# Designing a Minibinder Against Archaeal A-Type ATP Synthase Subunit D

The target is A-type ATP synthase subunit D from Archaea, and the binder is a 66-residue minibinder.

Target sequence: MAKIGEGPKPTRMELLALRKRLALAKRGYELLEEKRDALISRFFELIKLRNNLRKDVEESLKQIYEKYKEAKAILGKDIDSVIAAIPPIKNIKISQQYIMGVSVPRIERVEWEPKYTLYASTAAFDEMLTLMKNTTENLTKLIEVEHALLELSDEIMKTRRRVNALKYIMIPKLQQSIKWISLVLEERAREEFYRKKLIKRKKEEAYA

Starting binder sequence: DQQKILLIFFEYFLQLLLALKLPAEDSIKLADIVFNIIYPSADEEVKKIMEKNKKEFKEIVEKRDQ

This is the structural model for those sequences.
């Protein structure tokens, strides 16, 4: 905005106002740094949770595939008709939760009942569907955590930009303005001191 | 919303299937199972995206097996 020296009047009131602004900027910087560090710590906690959930889901998928192979071996071409009879998801219940002030979706329930007609089936296929239903809980949490990581990443980047703006732009500008005004006021005080000395000397000479 | 979550479930399941590196025929059939579970509950916009994603998935796994 303004260059140093083009800005506010070099008065003692302005110097005090700028010092108050600097103190507030430094306090804001400290609070944002604390927020950034807390967000990063939470982010890494969620990464650990995501990695564990992903391992569990991948293992469950391997088990699902093994049961699929058993069902395919028994049913042969009939597996296509059994697959077509699987009932769809009825509903997904979604709400909002907050992680460090960041709103992220929470998937409360997936309403899916994997039952089908009397014409279905083998035990292996039924076991595959049971594994798929049991895996739904961990998959739901995994999707929640993946989305939370995206939202926290955005908040971390936003907070970093605010920290950097205070540290490298606002605080140095305030410090430079304060330094300039302080030098101007110091020079004025020295000039007034010498002027007062000259007036006093003239008075003493006149009485003498 | 609910429709976005349905799409995310399908897309994420396809990514997991690709990571397992199963034979193309089996991968396609497992994708079909999940497609059929989700597709009837999807609105028209999500249905179009799911159809596109399933086609692209099929192309990827068939290329991989060649």

All the structures and binding effects described here come from computation; none of them was measured in a lab.

## Helix 2 over Y68 and the I89 loop

The first variant carried two mutations in the binder's second helix, L30R and I37K. In the template, L30 packed on the target's Y68. I37 sat among I86, P88, I89 and W112, and its backbone hydrogen-bonded to the backbone of I89.

If you make L30R and I37K in this binder, binding to the target is predicted to go down, and by a large margin. The template was kept. The model gave no reliable placement for either new side chain, so there are no new contacts to read. A likely reason is that both mutations put a positive charge where the template had a greasy side chain against a mostly nonpolar surface. The pair was tested together, so the blame can't be divided.

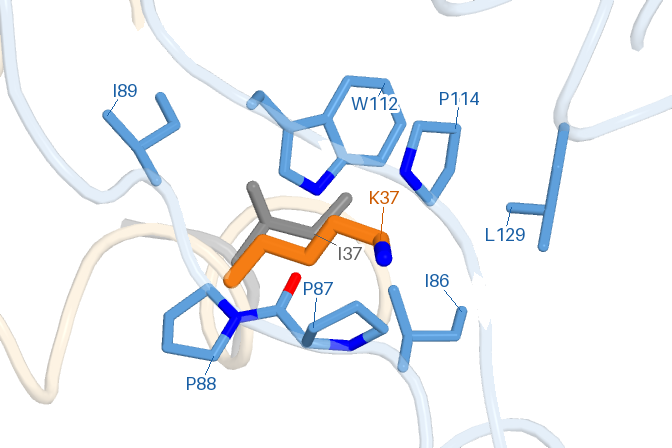
I37K laid onto the template's pose near the target's I86, P88, I89 and W112, with the old side chain gray, the new one orange and the target blue. Dashes in these pictures mark polar contacts in a single prediction; the text follows the consensus of the predictions, so the two can differ.

## Helix 1 along L61 and the I107–I143 patch

Next came F13M with L16V, on the binder's first helix. Both original residues packed on the target's L61.

Taken on its own, this double variant may well bind the target less tightly than the template, according to the predictions, so the template stayed. M13 kept L61 and added L139, while V16 touched E58 and L61. Elsewhere, F9 lost I107 and K29 lost I83. The local contacts look no poorer than before, so they don't explain the result. The losses farther away may be part of it.

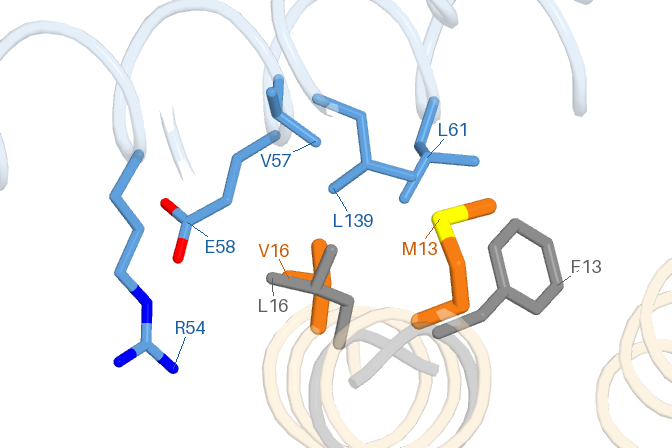
F13M and L16V beside the target's E58, L61 and L139.

Another variant paired F9K with L20Y. F9 packed on the target's I107, V110, T140 and I143, a largely hydrophobic patch, and L20 lay against L61 and K62.

F9K with L20Y is predicted to be unfavorable for binding, and the template was unchanged. K9 gained a hydrogen bond to T140 and still touched I143, but it lost I107 and V110. Y20 held L61 and K62 and added Y65. Y12 also lost its contacts with E146. The probable cost is a charged lysine in a greasy patch, though L20Y came along with it and can't be ruled out.

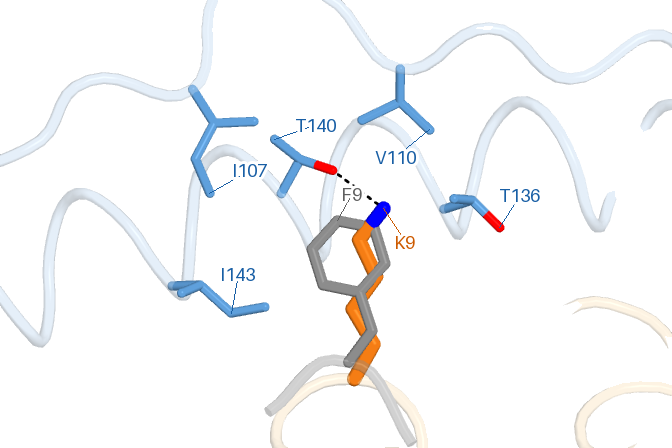
F9K beside the target's I107, V110, T140 and I143.

## Y12 between R54 and E146

Y12N was tested as a single mutation. Y12 hydrogen-bonded to the target's R54 and E146 and packed on L139, L142 and E146, so it combined polar and hydrophobic contacts.

Y12N vs. the template (predicted binding): advantage to the template, which was kept. N12 held on to the hydrogen bond with E146 and nothing else. Asparagine is small and polar, so the loss of hydrophobic contact with L139 and L142 is a reasonable explanation.

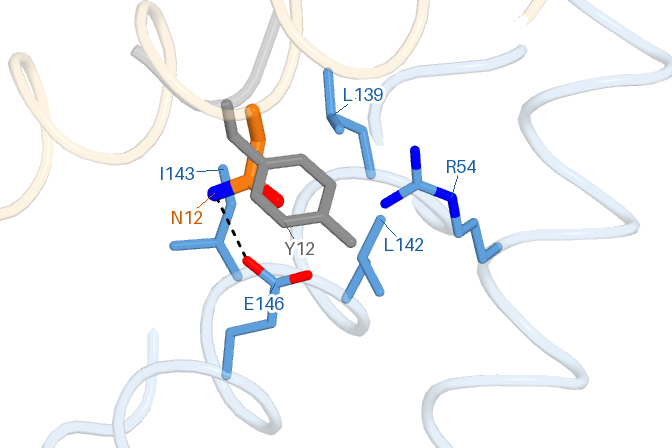
Y12N beside the target's R54, L139, L142 and E146.

Y12W was then combined with A19E. Y12 had the contacts just described, while A19, two helical turns along, only grazed R54.

If you make Y12W and A19E in this binder, binding is predicted to go down, so neither was carried forward. W12 packed on L142 and E146 but lost both hydrogen bonds and the contact with L139. E19 formed a salt bridge with R54, yet it also sat near E58, another negative charge. F9 lost I107 as well. Any of these could matter, and the pair doesn't say which does.

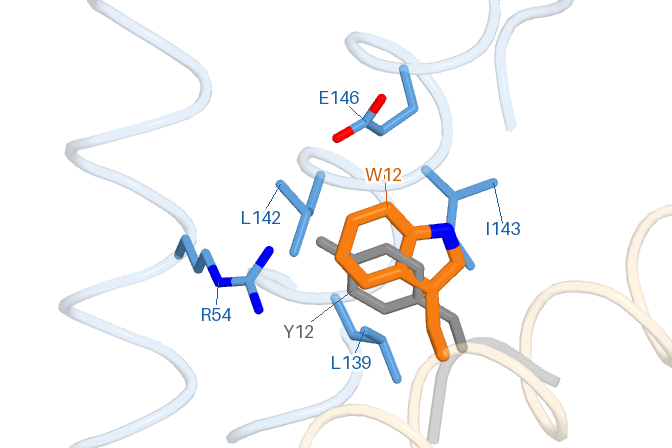
Y12W beside the target's R54, L139, L142 and E146.

## L6 beside I92

The next variant joined L6I to F13A. L6 packed on the target's I92, and F13 on L61.

On its own, the L6I and F13A variant may well bind the target much less tightly than the template, the predictions suggest. The template held. I6 made only marginal contact with I92, and A13 had no lasting contact with the target at all. F9 also lost I107 and V110. Cutting phenylalanine down to alanine removes a lot of hydrophobic surface, which probably hurt, but the share owed to L6I is unknown.

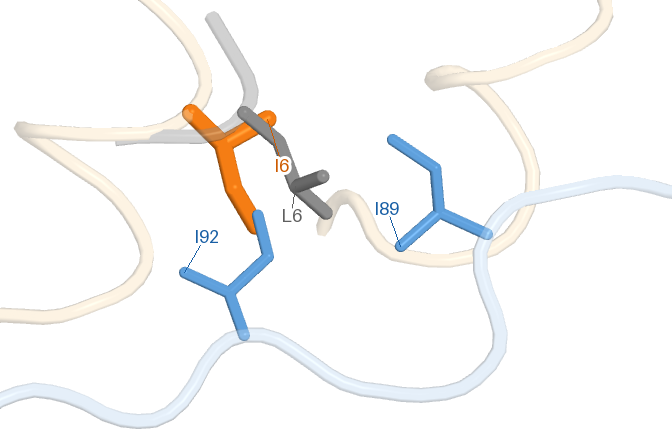
L6I beside the target's I89 and I92.

L6A was tested with P23A. L6 again started out against I92, while P23, in the loop between the first two helices, just reached Y65.

L6A with P23A is predicted to be strongly unfavorable for binding, and the template stayed as it was. A6 was left with a slight brush against I92, and A23 with no steady contact. Q2 and I33 picked up new hydrophobic contacts, which evidently didn't compensate. Lost hydrophobic surface at position 6 is a plausible cause, with P23A as a possible contributor.

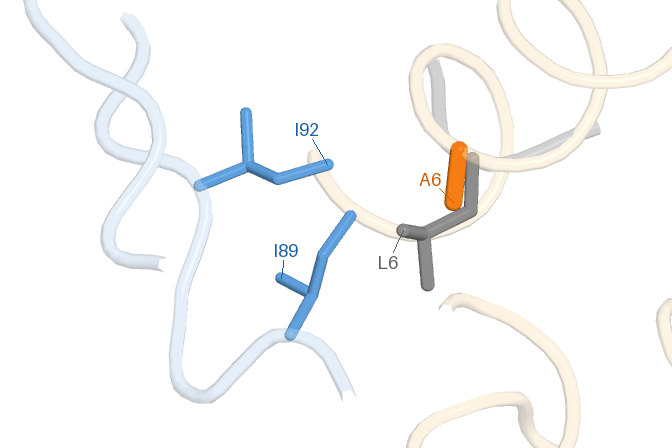
L6A beside the target's I89 and I92.

## D26 and L30 near Y65, Y68 and K72

Back on helix 2, a variant combined D26N with L30I. D26 hydrogen-bonded to the target's Y65, packed on Y65 and Y68, and formed a salt bridge with K72. L30 packed on Y68.

D26N and L30I vs. the template (predicted binding): large advantage to the template, which carried on unchanged. No trustworthy placement came out for either new residue. Asparagine has no charge, so it cannot keep the salt bridge with K72, and that is the likeliest loss. L30I is a much gentler change, but its effect wasn't separated.

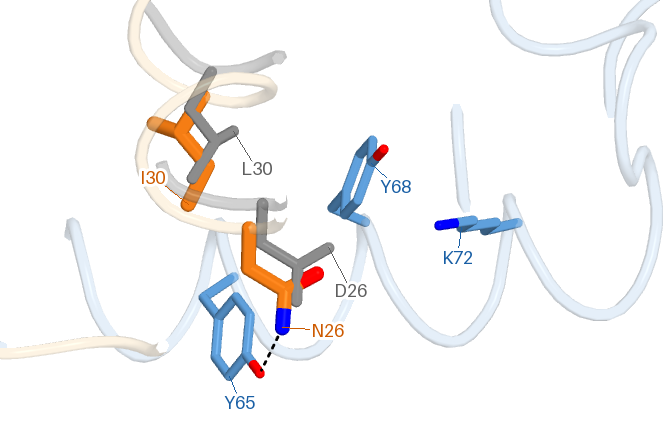
D26N and L30I beside the target's Y65, Y68 and K72.

## Helix 1 and helix 2 from R54 to I89

Q15E was a single mutation on helix 1. Q15 had no steady contact with the target.

If you make Q15E in this binder, binding to the target is predicted to go up. E15 became part of the template. It formed a salt bridge with R54, and L16 began packing on R54 too, while I8 lost I143 and F9 lost V110. The simplest reading is that a negative charge near R54 gave an idle position a job.

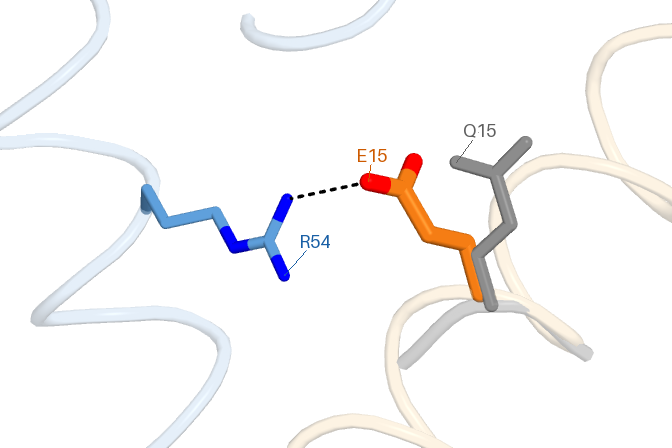
Q15E beside the target's R54.

F13Y and L20E were then made together on that new template. F13 packed on L61, and L20 on L61 and K62.

Taken as a pair, the F13Y and L20E variant may well bind the target more tightly than the template, by prediction, and both mutations were carried forward. Y13 hydrogen-bonded to T136 and to the backbone of M132, and packed on T135 and L139. E20 kept its contacts with L61 and K62. Tyrosine adds a polar group to an aromatic ring, which suits this mixed surface, and glutamate brings a negative charge close to the positive K62. Which of the two helped more is not known.

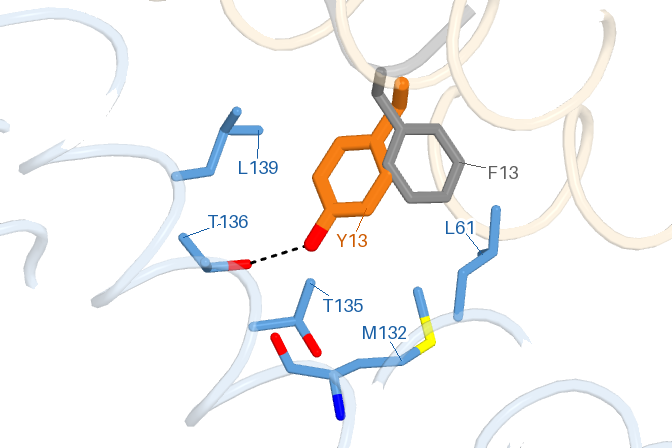
F13Y beside the target's L61, M132, T135, T136 and L139.

The variant after that paired L17I on helix 1 with I38F on helix 2. L17 packed on L61, and I38 barely reached I89.

L17I with I38F is predicted to be favorable for binding, so both joined the template. I17 still packed on L61, whereas F38 now packed properly on I89. The larger aromatic side chain at 38 is the more visible change, though the pair leaves the credit open.

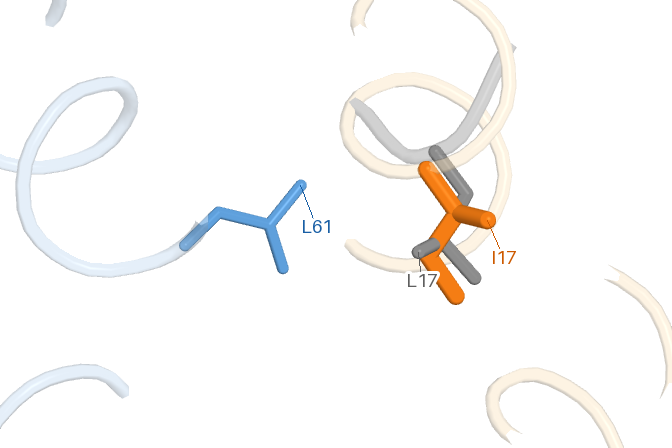
L17I beside the target's L61.

## The hydrophobic stripe and the binder's edges

F9L and Y12L were made together. By now F9 packed on I92, I107, V110, T136, L139, T140 and I143. Y12 had its hydrogen bonds to R54 and E146, and packed on both of them as well as on L139 and L142.

F9L and Y12L vs. the template (predicted binding): a tie, and the template was kept. L9 held T136, L139, T140 and I143, and L12 packed on L139 and I143. Both leucines stayed in hydrophobic contact, which may have offset the lost hydrogen bonds.

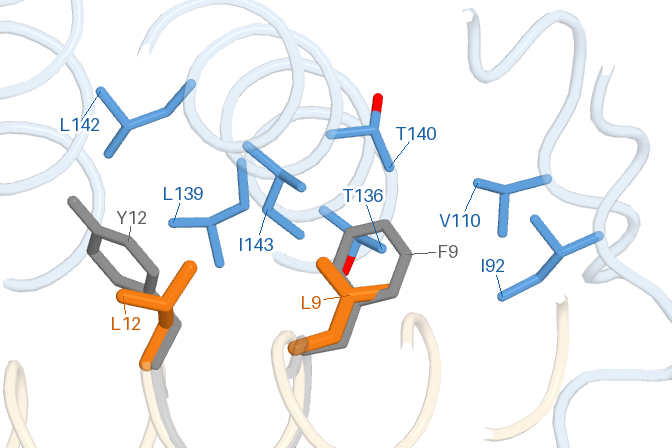
F9L and Y12L beside the target's T136, L139, T140, L142 and I143.

S41T was tested alone, near the end of helix 2. S41 hydrogen-bonded to the backbone of I89.

If you make S41T in this binder, binding to the target is predicted to stay put, and the template kept its serine. T41 made the same hydrogen bond, as expected from a side chain with the same hydroxyl group.

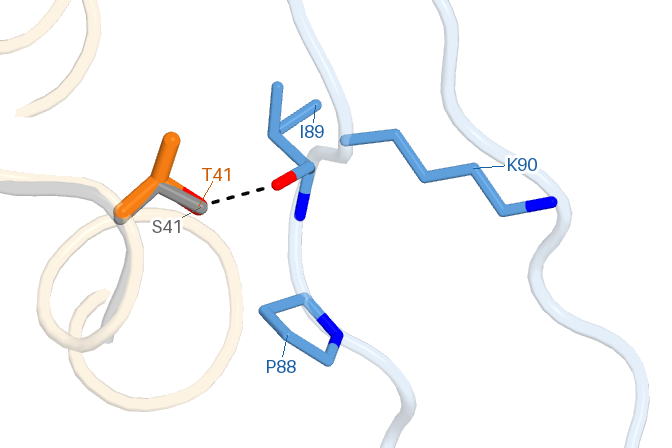
S41T beside the target's P88, I89 and K90.

N53A, also alone, changed a helix 3 residue with no steady target contact.

By itself, the N53A variant may well bind the target as tightly as the template, the predictions say. The template was unchanged. A53 had no steady contact either, so there was little at the interface to alter.

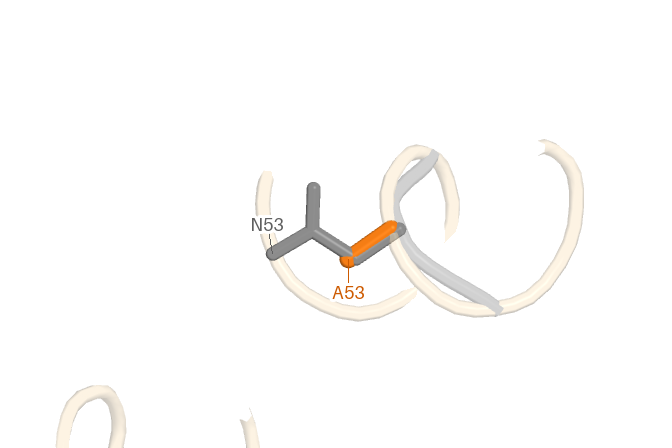
N53A on helix 3, with no target residue close enough to be drawn.

I5V was paired with S41T. I5 packed on I92, I94 and I107, and S41 had its hydrogen bond to the backbone of I89.

I5V with S41T is predicted to be neutral for binding, and neither was carried forward. V5 kept all three isoleucines and T41 kept the hydrogen bond, though L6 lost I89. Valine is smaller but just as nonpolar, which fits the result.

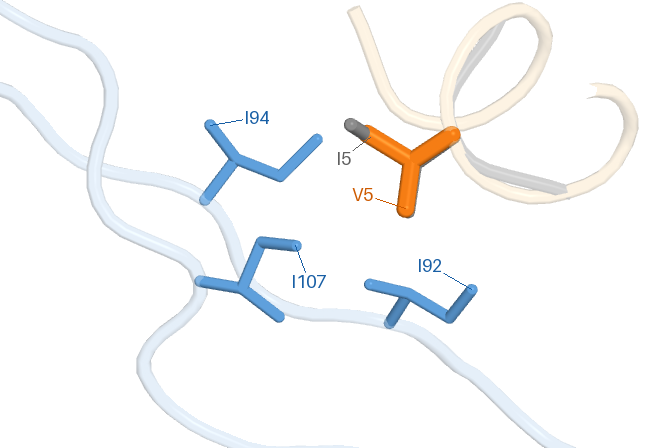
I5V beside the target's I92, I94 and I107.

F9L came next with A19K. F9 had its wide set of hydrophobic contacts, and A19 had no steady contact.

F9L and A19K vs. the template (predicted binding): a tie, so the template remained. L9 kept T136, L139, T140 and I143 but lost I92, I107 and V110. K19 formed a salt bridge with E58 while sitting near the like-charged R54, so its charge may have cut both ways.

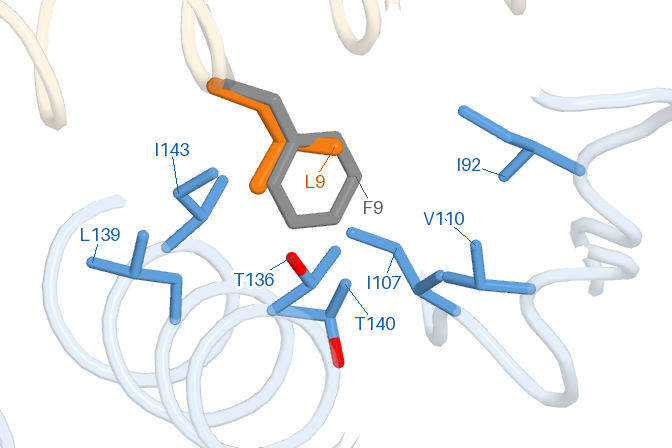
F9L beside the target's I92, I107, V110, T136, L139, T140 and I143.

I5V was also combined with N53A. I5 packed on the same three isoleucines, and N53 touched nothing steadily.

If you make I5V and N53A in this binder, predicted binding stays put, and the template was kept. V5 held I92, I94 and I107, and A53 remained out of contact. Neither mutation changed the listed contacts.

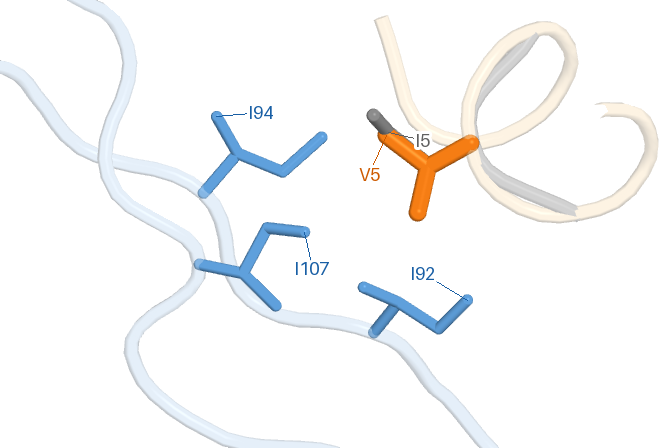
I5V, from the variant with N53A, beside the target's I92, I94 and I107.

One more variant joined F9L to V34A. F9 packed across its usual patch, and V34 on helix 2 only skimmed M132.

As a pair, F9L and V34A may well bind the target as tightly as the template, by prediction, so the template stood. L9 kept its four contacts from T136 to I143, and A34 had none. L16 gained L61 and L139, while Y12 stopped packing on R54. With gains and losses on both sides, the contacts are consistent with a tie but don't prove why.

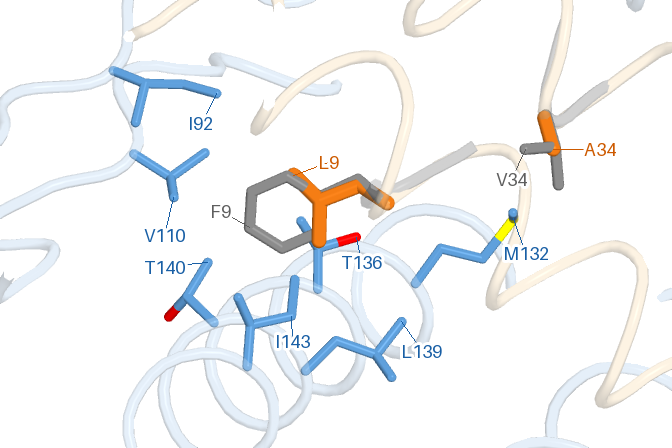
F9L and V34A beside the target's M132, T136, L139, T140 and I143.

## The whole interface

The best design overall is the template that came out of the L17I and I38F variant. It carries Q15E, F13Y, L20E, L17I and I38F, and is predicted to bind far better than the starting design.

Best design sequence: DQQKILLIFFEYYLELILAEKLPAEDSIKLADIVFNIFYPSADEEVKKIMEKNKKEFKEIVEKRDQ

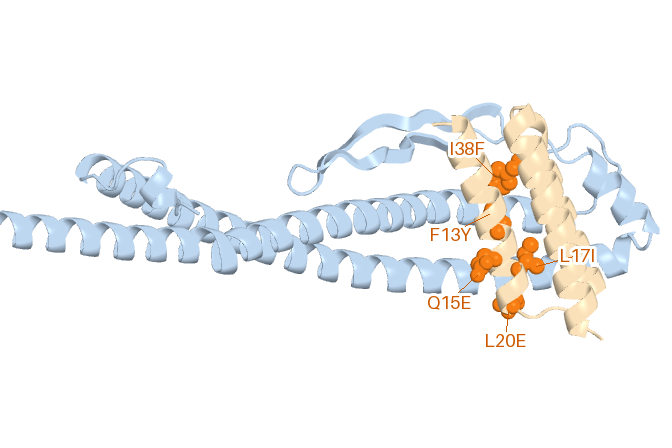
The whole complex, with the target pale blue, the binder pale orange and the side chains that differ from the start shown as orange spheres.

## What this target wants from a binder

The predictions favor a binder whose first helix lays a hydrophobic stripe along the target. Position 5 needs a branched nonpolar side chain against I92, I94 and I107, and isoleucine and valine serve equally well. Position 6 seems to want leucine, since both variants that replaced it fell sharply, though each carried a second mutation. Position 9 should be large and nonpolar: leucine matched phenylalanine in three pairings, while lysine appeared in a losing pair.

Position 12 works best with real hydrophobic contact. Tyrosine adds hydrogen bonds to R54 and E146, asparagine alone was worse, and leucine tied when paired with F9L. At position 13, tyrosine looks like the best choice, reaching T136 and M132, although its gain was shared with L20E.

Charge pays where the target offers a partner. Glutamate at 15 facing R54 is the clearest case, because it was tested alone. Glutamate at 20 near K62 is promising but less certain, and aspartate at 26 near Y65 and K72 looks worth keeping. Position 19 lies near both R54 and E58, and neither charge tried there brought a predicted gain.

On helix 2, the predictions favor leucine at 30 against Y68, isoleucine at 37 by the I89 loop, and probably phenylalanine at 38 on I89. Serine or threonine at 41 can hold the backbone of I89. What to avoid is positive charge on the greasy faces at 9, 30 and 37, and shrinking the side chains at 6 and 13. Position 53, away from the interface, is free to serve other needs.